We start with a nanobody, 119 residues long, modelled against a mostly helical face of a globin from Blepharisma stoltei.

The target sequence: MLYRYGNIEFWNHAIVILHEKLRSDPTLRHYFERRTPSEVQSINFAILKAGLGYADDNYEEVLKYAHQDRGITQDHMTRFITYLRQTLYEVGIEPEDINIIIGRISEYTPYIVDE

The starting design: QVQLVESGGGLVQAGGSLRLSCTASGRTSSIRTMAWFRQAPGKEREFLATVHLVVDSTYYMDSVKGRFTISRDKGKNTVYLQMDSLKPEDTAVYYCTAIGPDPDDEKYWGQGTQVTVSS

Structure prediction before any mutation:
């Protein structure tokens, strides 16, 4: 098991990779390309924070307010999860830990998707 | 299938430097990440450093940060590990690894190259 899961530099490395995948998908690019690098990093870090189990306060409502009326579909969320899974694998996270992280994030889908 | 070949290991005095190379061949087009590990006798493999080949982002374990530098040759599937300020504790077999984007694919490992640091 890799000790680096709690290391901020490690997750900054992972976020750079995830951001490139998101910007390269024409379906998702619009949500990320017009934001500053800092804004995109904050969004991606907040999602990773949820996946690591650090989101203990009423985070569902926070996500709902942040994402409502943005036209986010199930297809968008599925694509995002696919890229996140790929990113976690590419940075060397063990498959079992990937499944835990993905499982946590996927539970927030109803609060993100408009449909 | 991907094959990884490490080279550049050897015997060096404490305080010295070595540069390791790892070249990937075969079905290399989907390789996304290459990394260095090491294993001293009787110990578990230890992650050292990684580079993502698409975005060029790097990450280092604290134990080698500032002494080791991972880099790549962009025109080839080759990564390097420049090791400076070597210590006897760095004595180990050094392994290169490669992985792609698909979690169902195997992680590839080289055969390793011995680094021995004498005091």
């Amino acid at each position: 098991m890799l000790y680096r899961y709690g290391n901020i530099e490690f997750w900054n490395h992972a976020i750079v990779i995830l951001h490139e995948k998101l910007r390269s998908d024409p379906t998702l690019r619009h949500y990320f390309e017009r934001r500053t690098p800092s804004e995109v990093q904050s969004i991606n870090f907040a999602i990773l924070k949820a996946g690591l189990g650090y989101a203990d306060d009423n985070y569902e409502e926070v996500l709902k307010y942040a994402h409502q009326d943005r036209g986010i579909t199930q297809d968008h969320m599925t694509r995002f999860i696919t890229y996140l899974r790929q990113t976690l694998y590419e940075v060397g996270i063990e498959p079992e830990d990937i499944n835990i992280i993905i499982g946590r994030i996927s539970e927030y889908t109803p609060y993100i998707v408009d449909e | 299938q991907v094959q990884l070949v490490e080279s550049g290991g050897g015997l060096v005095q404490a305080g010295g430097s070595l540069r390791l190379s790892c070249t990937a061949s075969g079905r290399t087009s989907s390789i996304r990440t290459m990394a260095w590990f090491r294993q001293a006798p009787g110990k578990e493999r230890e992650f050292l450093a990684t580079v993502h080949l698409v975005v060029d982002s790097t990450y280092y374990m604290d134990s080698v940060k500032g002494r080791f530098t991972i880099s790549r040759d962009k025109g080839k599937n080759t990564v390097y590990l420049q090791m400076d300020s070597l210590k006897p504790e760095d004595t180990a077999v050094y392994y290169c690894t490669a992985i792609g984007p698909d979690p169902d694919d195997e992680k590839y490992w080289g055969q390793g190259t011995q680094v021995t640091v004498s005091s």

Numbering runs sequentially along each chain, not by an antibody scheme. The binder's CDR2 lies along one target helix, with T50, S57 and Y59 around the target's H13, and V55 against its V16, I17 and E20. On another helix, the target's E90 takes hydrogen bonds from the binder's T33 and H52, while CDR3 covers target Q86, Y89 and E90. These structures are computed, and every effect we discuss is a prediction about the interface rather than a measurement.

Each round changes the best design so far, which we call the template. Round one puts I99Y on the binder: predicted binding goes up, and this becomes the template. Isoleucine at this CDR3 position rests against the target's Y89 and E90. Tyrosine keeps that packing and adds hydrogen bonds to the backbone of target E90 and G92. Its reach and polar tip plausibly outweigh the hydrogen bonds lost elsewhere, from binder Y59 to target N7 and from binder D105 to target Y89.

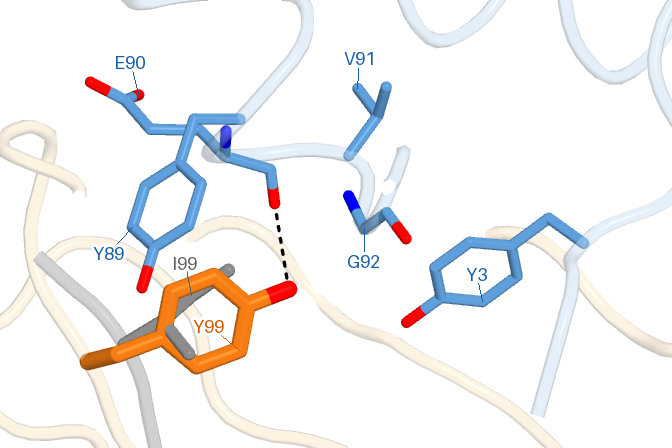
I99Y, with the old side chain gray, the new one orange, and target residues including Y89, E90 and G92 blue. Throughout, dashed lines are the polar contacts of just the one model drawn; the discussion ignores those that don't recur across predictions.

Introduced together in round two, T33A and P101F are a large setback for predicted binding. Alanine in CDR1 lacks the hydroxyl that bonded to the target's E90 backbone. In CDR3, proline lay against target Q86 and E90, but the binder now sits differently, with phenylalanine on target I100, G103, R104 and E107. Either change could be responsible, and we keep neither.

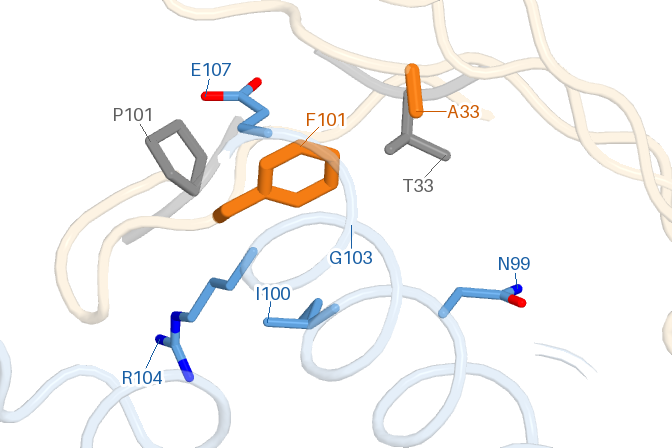
P101F and T33A, with the old binder laid onto the new pose, near target I100, G103, R104 and E107.

In round three, H52V is a large predicted loss for binding. This CDR2 histidine spans the two target helices, touching I17 and hydrogen bonding to E90. With valine, the binder cannot be placed reliably. A short, nonpolar side chain presumably cannot make that bridge.

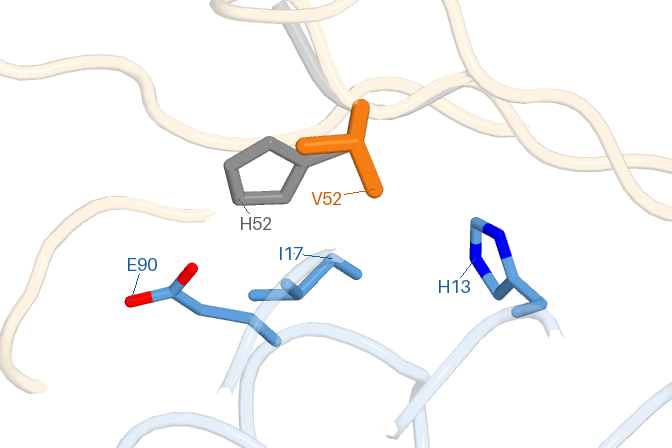
H52V laid onto the earlier pose, with target H13, I17 and E90.

Following S57Q and P101K in round four, modelled binding is sharply reduced. In the template, serine hydrogen bonds to the target's H13 and proline leans on its Q86 and E90. Both replacements are longer and more flexible, but no dependable pose emerges, and we cannot separate their effects.

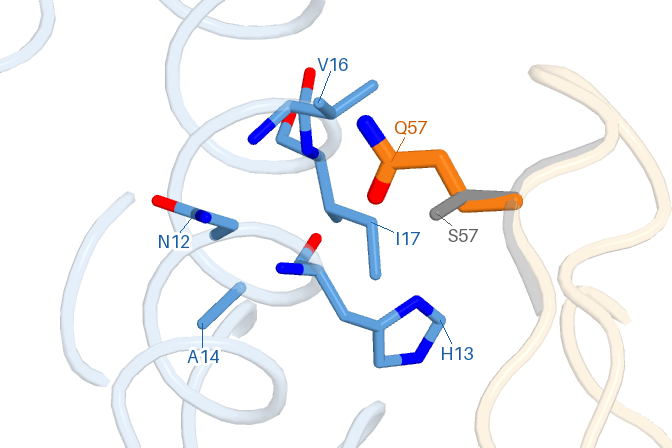
S57Q laid onto the earlier pose, with target H13, V16 and I17.

In round five, T58V and E106G are expected to leave the binder holding the target more tightly, and both join Y99 in the template. Position 58 in CDR2 only grazes the target's H13, before and after. In CDR3, glutamate had no lasting contact, and glycine just brushes target Y89. Shedding a charge or freeing the loop may help, but these contacts do not explain the gain.

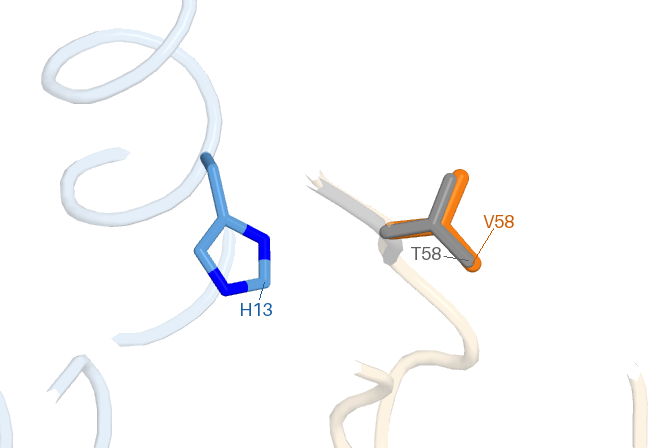
T58V beside target H13.

Round six puts G106P on the binder: predicted binding goes far down. The faint touch on the target's Y89 disappears, which seems too little to account for it. More likely, proline's ring restricts the backbone in a way that does not suit this part of CDR3.

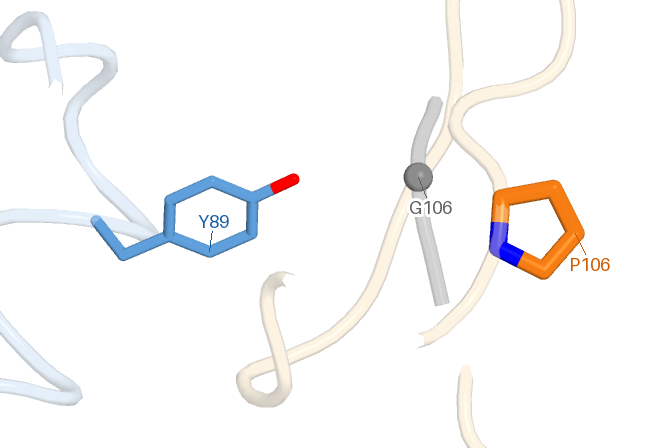
G106P beside target Y89.

Introduced in round seven, Y99V is a major setback for computed binding. Valine still meets the target's Y89 and E90, but the hydrogen bonds to the E90 and G92 backbone are gone. The binder's P101 also leaves target E90, and its K107 leaves target Y89. A small side chain here seems to weaken the seating of the surrounding loop.

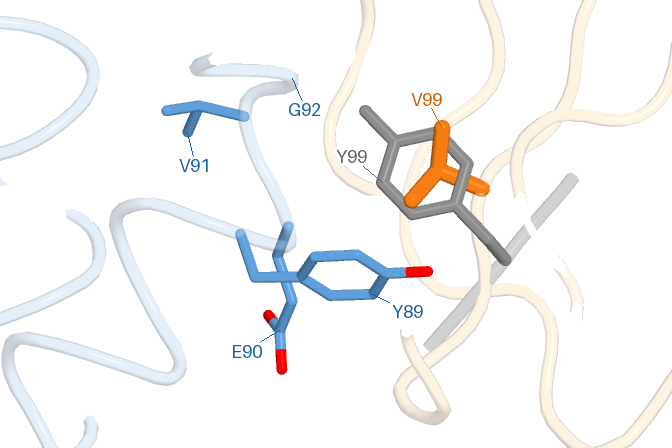
Y99V with target Y89, E90, V91 and G92.

In round eight, T33S with Y59F is a predicted loss for binding. Serine preserves threonine's bond to the target's E90 backbone. Phenylalanine keeps tyrosine's packing on target E9, F10 and H13, and adds R4 and N7. Among other shifts, however, the binder's Y99 loses its bond to the E90 backbone. That may matter, though we cannot assign it to either change.

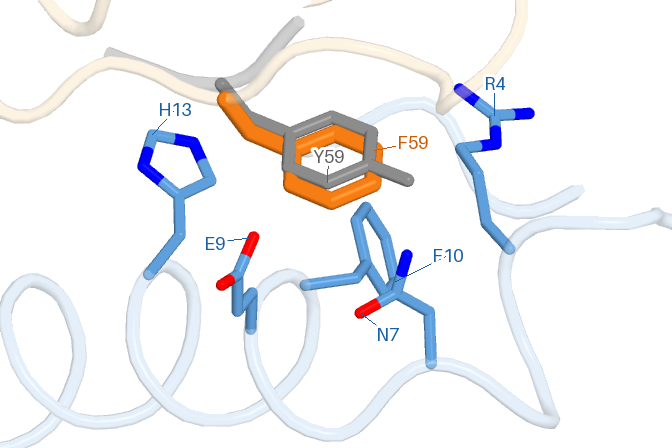
Y59F with target R4, N7, E9, F10 and H13.

Following V58T and D102N in round nine, predicted binding is about the same, and the template stays. Position 58 still skims the target's H13, and position 102 in CDR3 still skims its Y89. Restoring threonine at no clear cost suggests that E106G mattered more in round five, although the accompanying D102N leaves that unproven.

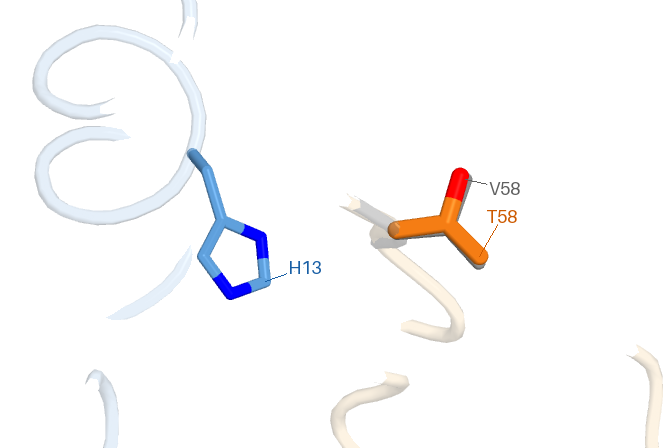
V58T beside target H13.

In round ten, Y59W and P103L are expected to leave the binder holding on much less tightly. Tryptophan covers the same target E9, F10 and H13 as tyrosine, and leucine in CDR3 keeps proline's contact with target Y89 while reaching P95. The binder's T50 comes off target H13 as its S57 settles against it. A bulkier ring or a looser loop could be at fault, and the contacts do not tell us which.

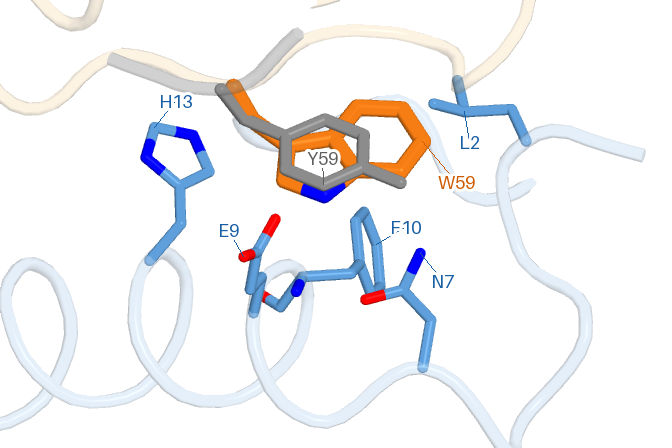
Y59W with target E9, F10 and H13.

Round eleven puts S57K and Y59N on the binder: predicted binding falls steeply. These changes replace both the serine that bonds to the target's H13 and the ring that lies across its E9, F10 and H13. The resulting placement is too uncertain for us to read new contacts.

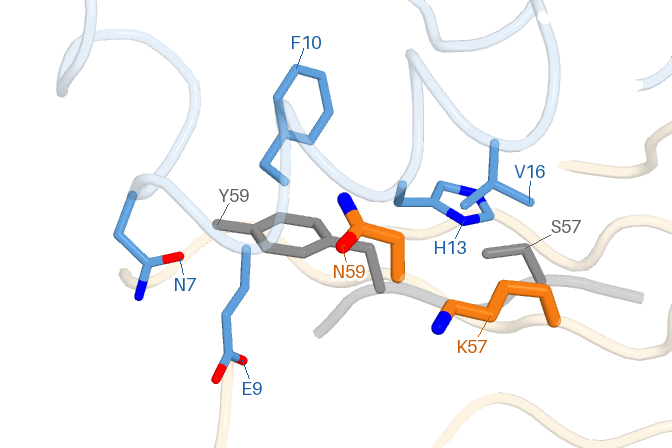
Y59N and S57K with target E9, F10, H13 and V16.

Introduced alone in round twelve, S57K is a severe setback for modelled binding. Even with the binder's Y59 intact, there is no trustworthy pose, so lysine is enough to do the damage. A small hydroxyl group appears to suit the space beside the target's H13 far better than a long, charged chain.

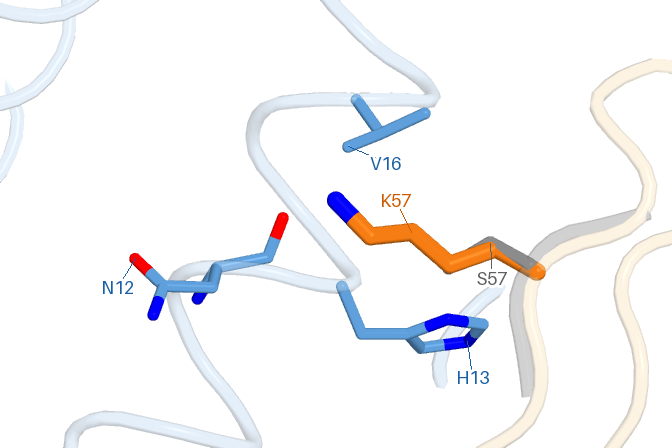
S57K laid onto the earlier pose, with target N12, H13 and V16.

In round thirteen, V58Y with G100T is a heavy predicted loss for binding. The valine hardly reached the target's H13, and the CDR3 glycine hardly reached its Y89 and E90, yet enlarging both leaves the binder without a clear position. Light contact need not mean spare room.

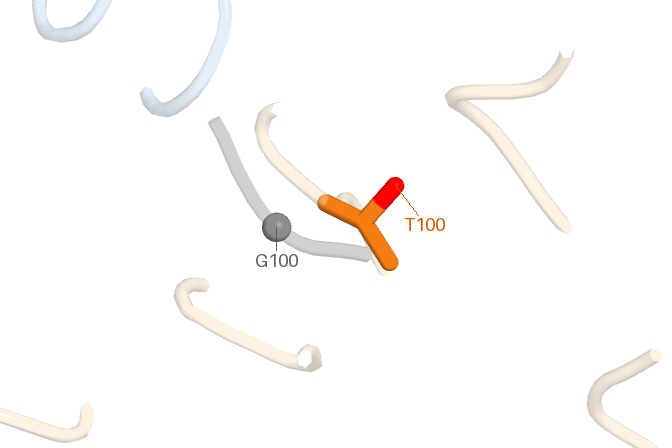
G100T, with no target residue close enough to be drawn.

Following G100L in round fourteen, computed binding is greatly reduced. Glycine brushed the target's Y89 and E90, while leucine brushes only Y89. The binder's G106 gains a backbone bond to Y89, but its Y99 loses both packing and bonding to target E90, and its P101 leaves target Q86. We can infer that glycine allows a loop shape that positions its neighbours.

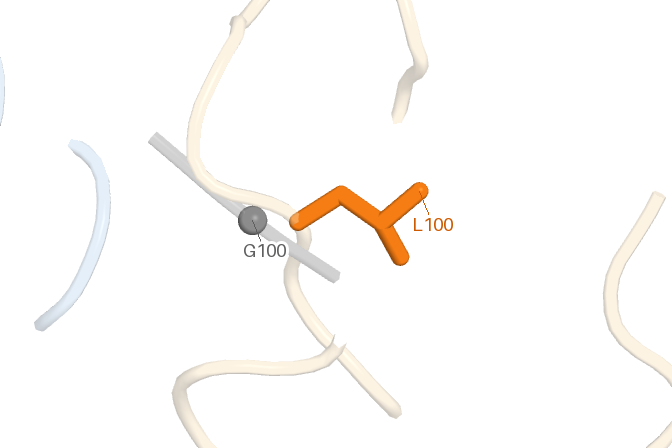
G100L, with no target residue near enough to show.

In round fifteen, Y99Q is expected to leave the binder attached less tightly. Glutamine touches the target's Y89 and bonds to its backbone, but gives up tyrosine's hold on target E90 and G92. The binder's K107 also slips off Y89. Hydrogen bonding ability alone apparently does not replace the ring and its hydroxyl.

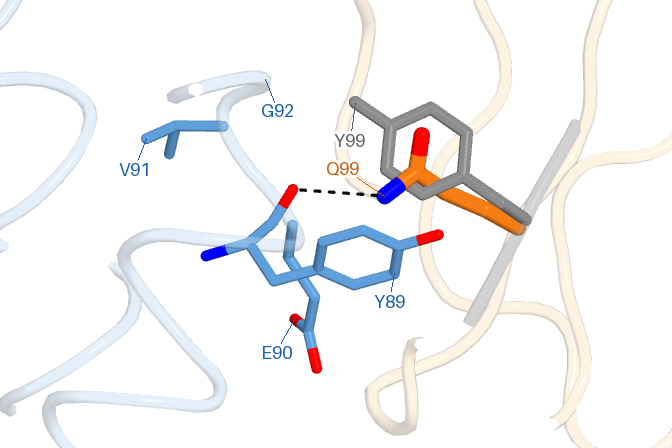
Y99Q with target Y89, E90, V91 and G92.

Round sixteen puts Y99I on the binder: predicted binding goes down. The restored isoleucine meets only the target's Y89, without tyrosine's bonds to the target backbone, and the binder's P101 loses target Q86 and E90. This agrees with round one, now with V58 and G106 in place.

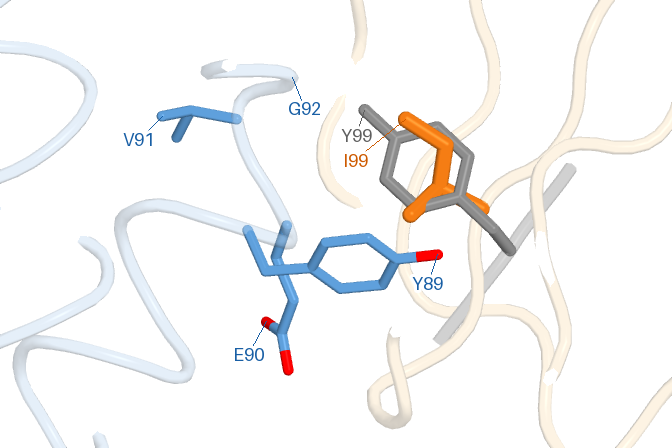
Y99I with target Y89, E90, V91 and G92.

Introduced in round seventeen, P103R is a large setback for predicted binding. Arginine lies against the target's Y89 as proline did. The binder's Y99, however, gains packing on target G92 while losing Y89 and its bond to the E90 backbone. Proline's stiffness may help hold that tyrosine in place.

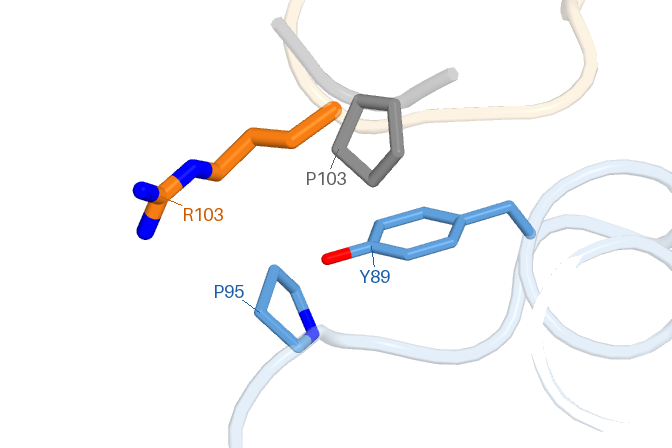
P103R with target Y89 and P95.

In round eighteen, S57N with G100Y is a large loss for modelled binding. Serine's bond to the target's H13 and glycine's light touch on its Y89 and E90 give way to a complex with no reliable arrangement. Both positions have already fared badly when enlarged alone, so either change could explain it.

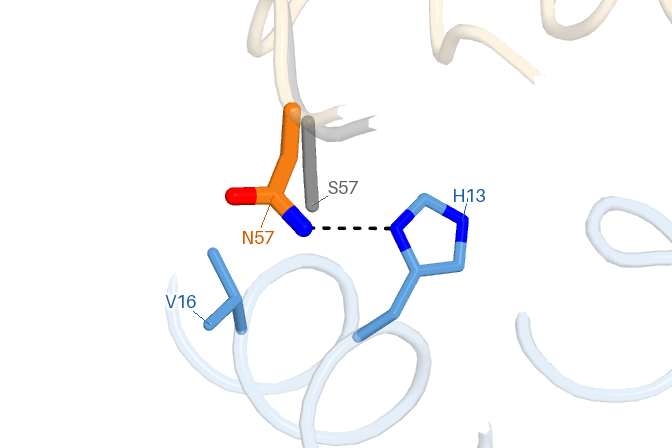
S57N with target H13 and V16.

The best design overall is the template from round five, carrying I99Y, T58V and E106G. Its predicted binding is far better than that of the starting design, and its interface is modelled with moderate confidence.

Its sequence: QVQLVESGGGLVQAGGSLRLSCTASGRTSSIRTMAWFRQAPGKEREFLATVHLVVDSVYYMDSVKGRFTISRDKGKNTVYLQMDSLKPEDTAVYYCTAYGPDPDDGKYWGQGTQVTVSS

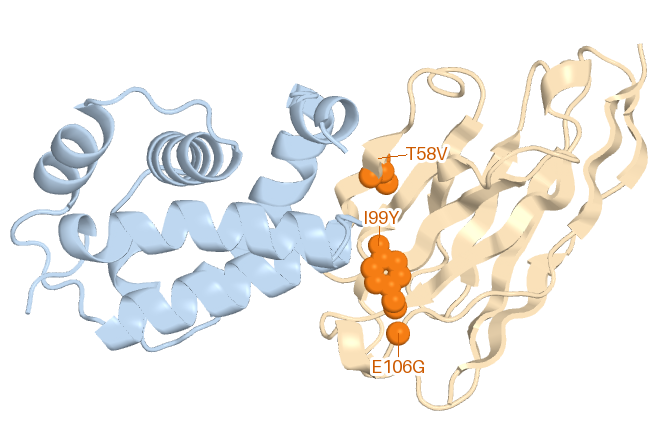
The whole complex, with the target pale blue, the binder pale orange, and the side chains from I99Y, T58V and E106G as orange spheres.

So what does this target want from a binder? Around the target's Y89, E90 and G92, the predictions favor tyrosine at binder position 99, which both packs and reaches the backbone with hydrogen bonds. Isoleucine, glutamine and especially valine fall short. They also favor glycine at 100 and proline at 103, probably for loop shape, and, less directly, proline at 101 and glycine at 106. The binder's H52 bridges target I17 and E90, while its T33 offers a hydroxyl to the E90 backbone.

Around the target's H13, the predictions favor a small hydrogen-bonding serine at binder position 57 and nearby nonpolar packing from V55, which is never varied. Tyrosine remains the choice at 59, though its replacements all come paired with other changes. Positions 58 and 102 appear to tolerate swaps of similar size. The things to avoid, on these predictions, are larger side chains at 57 or 100, valine at 52, arginine at 103 and proline at 106.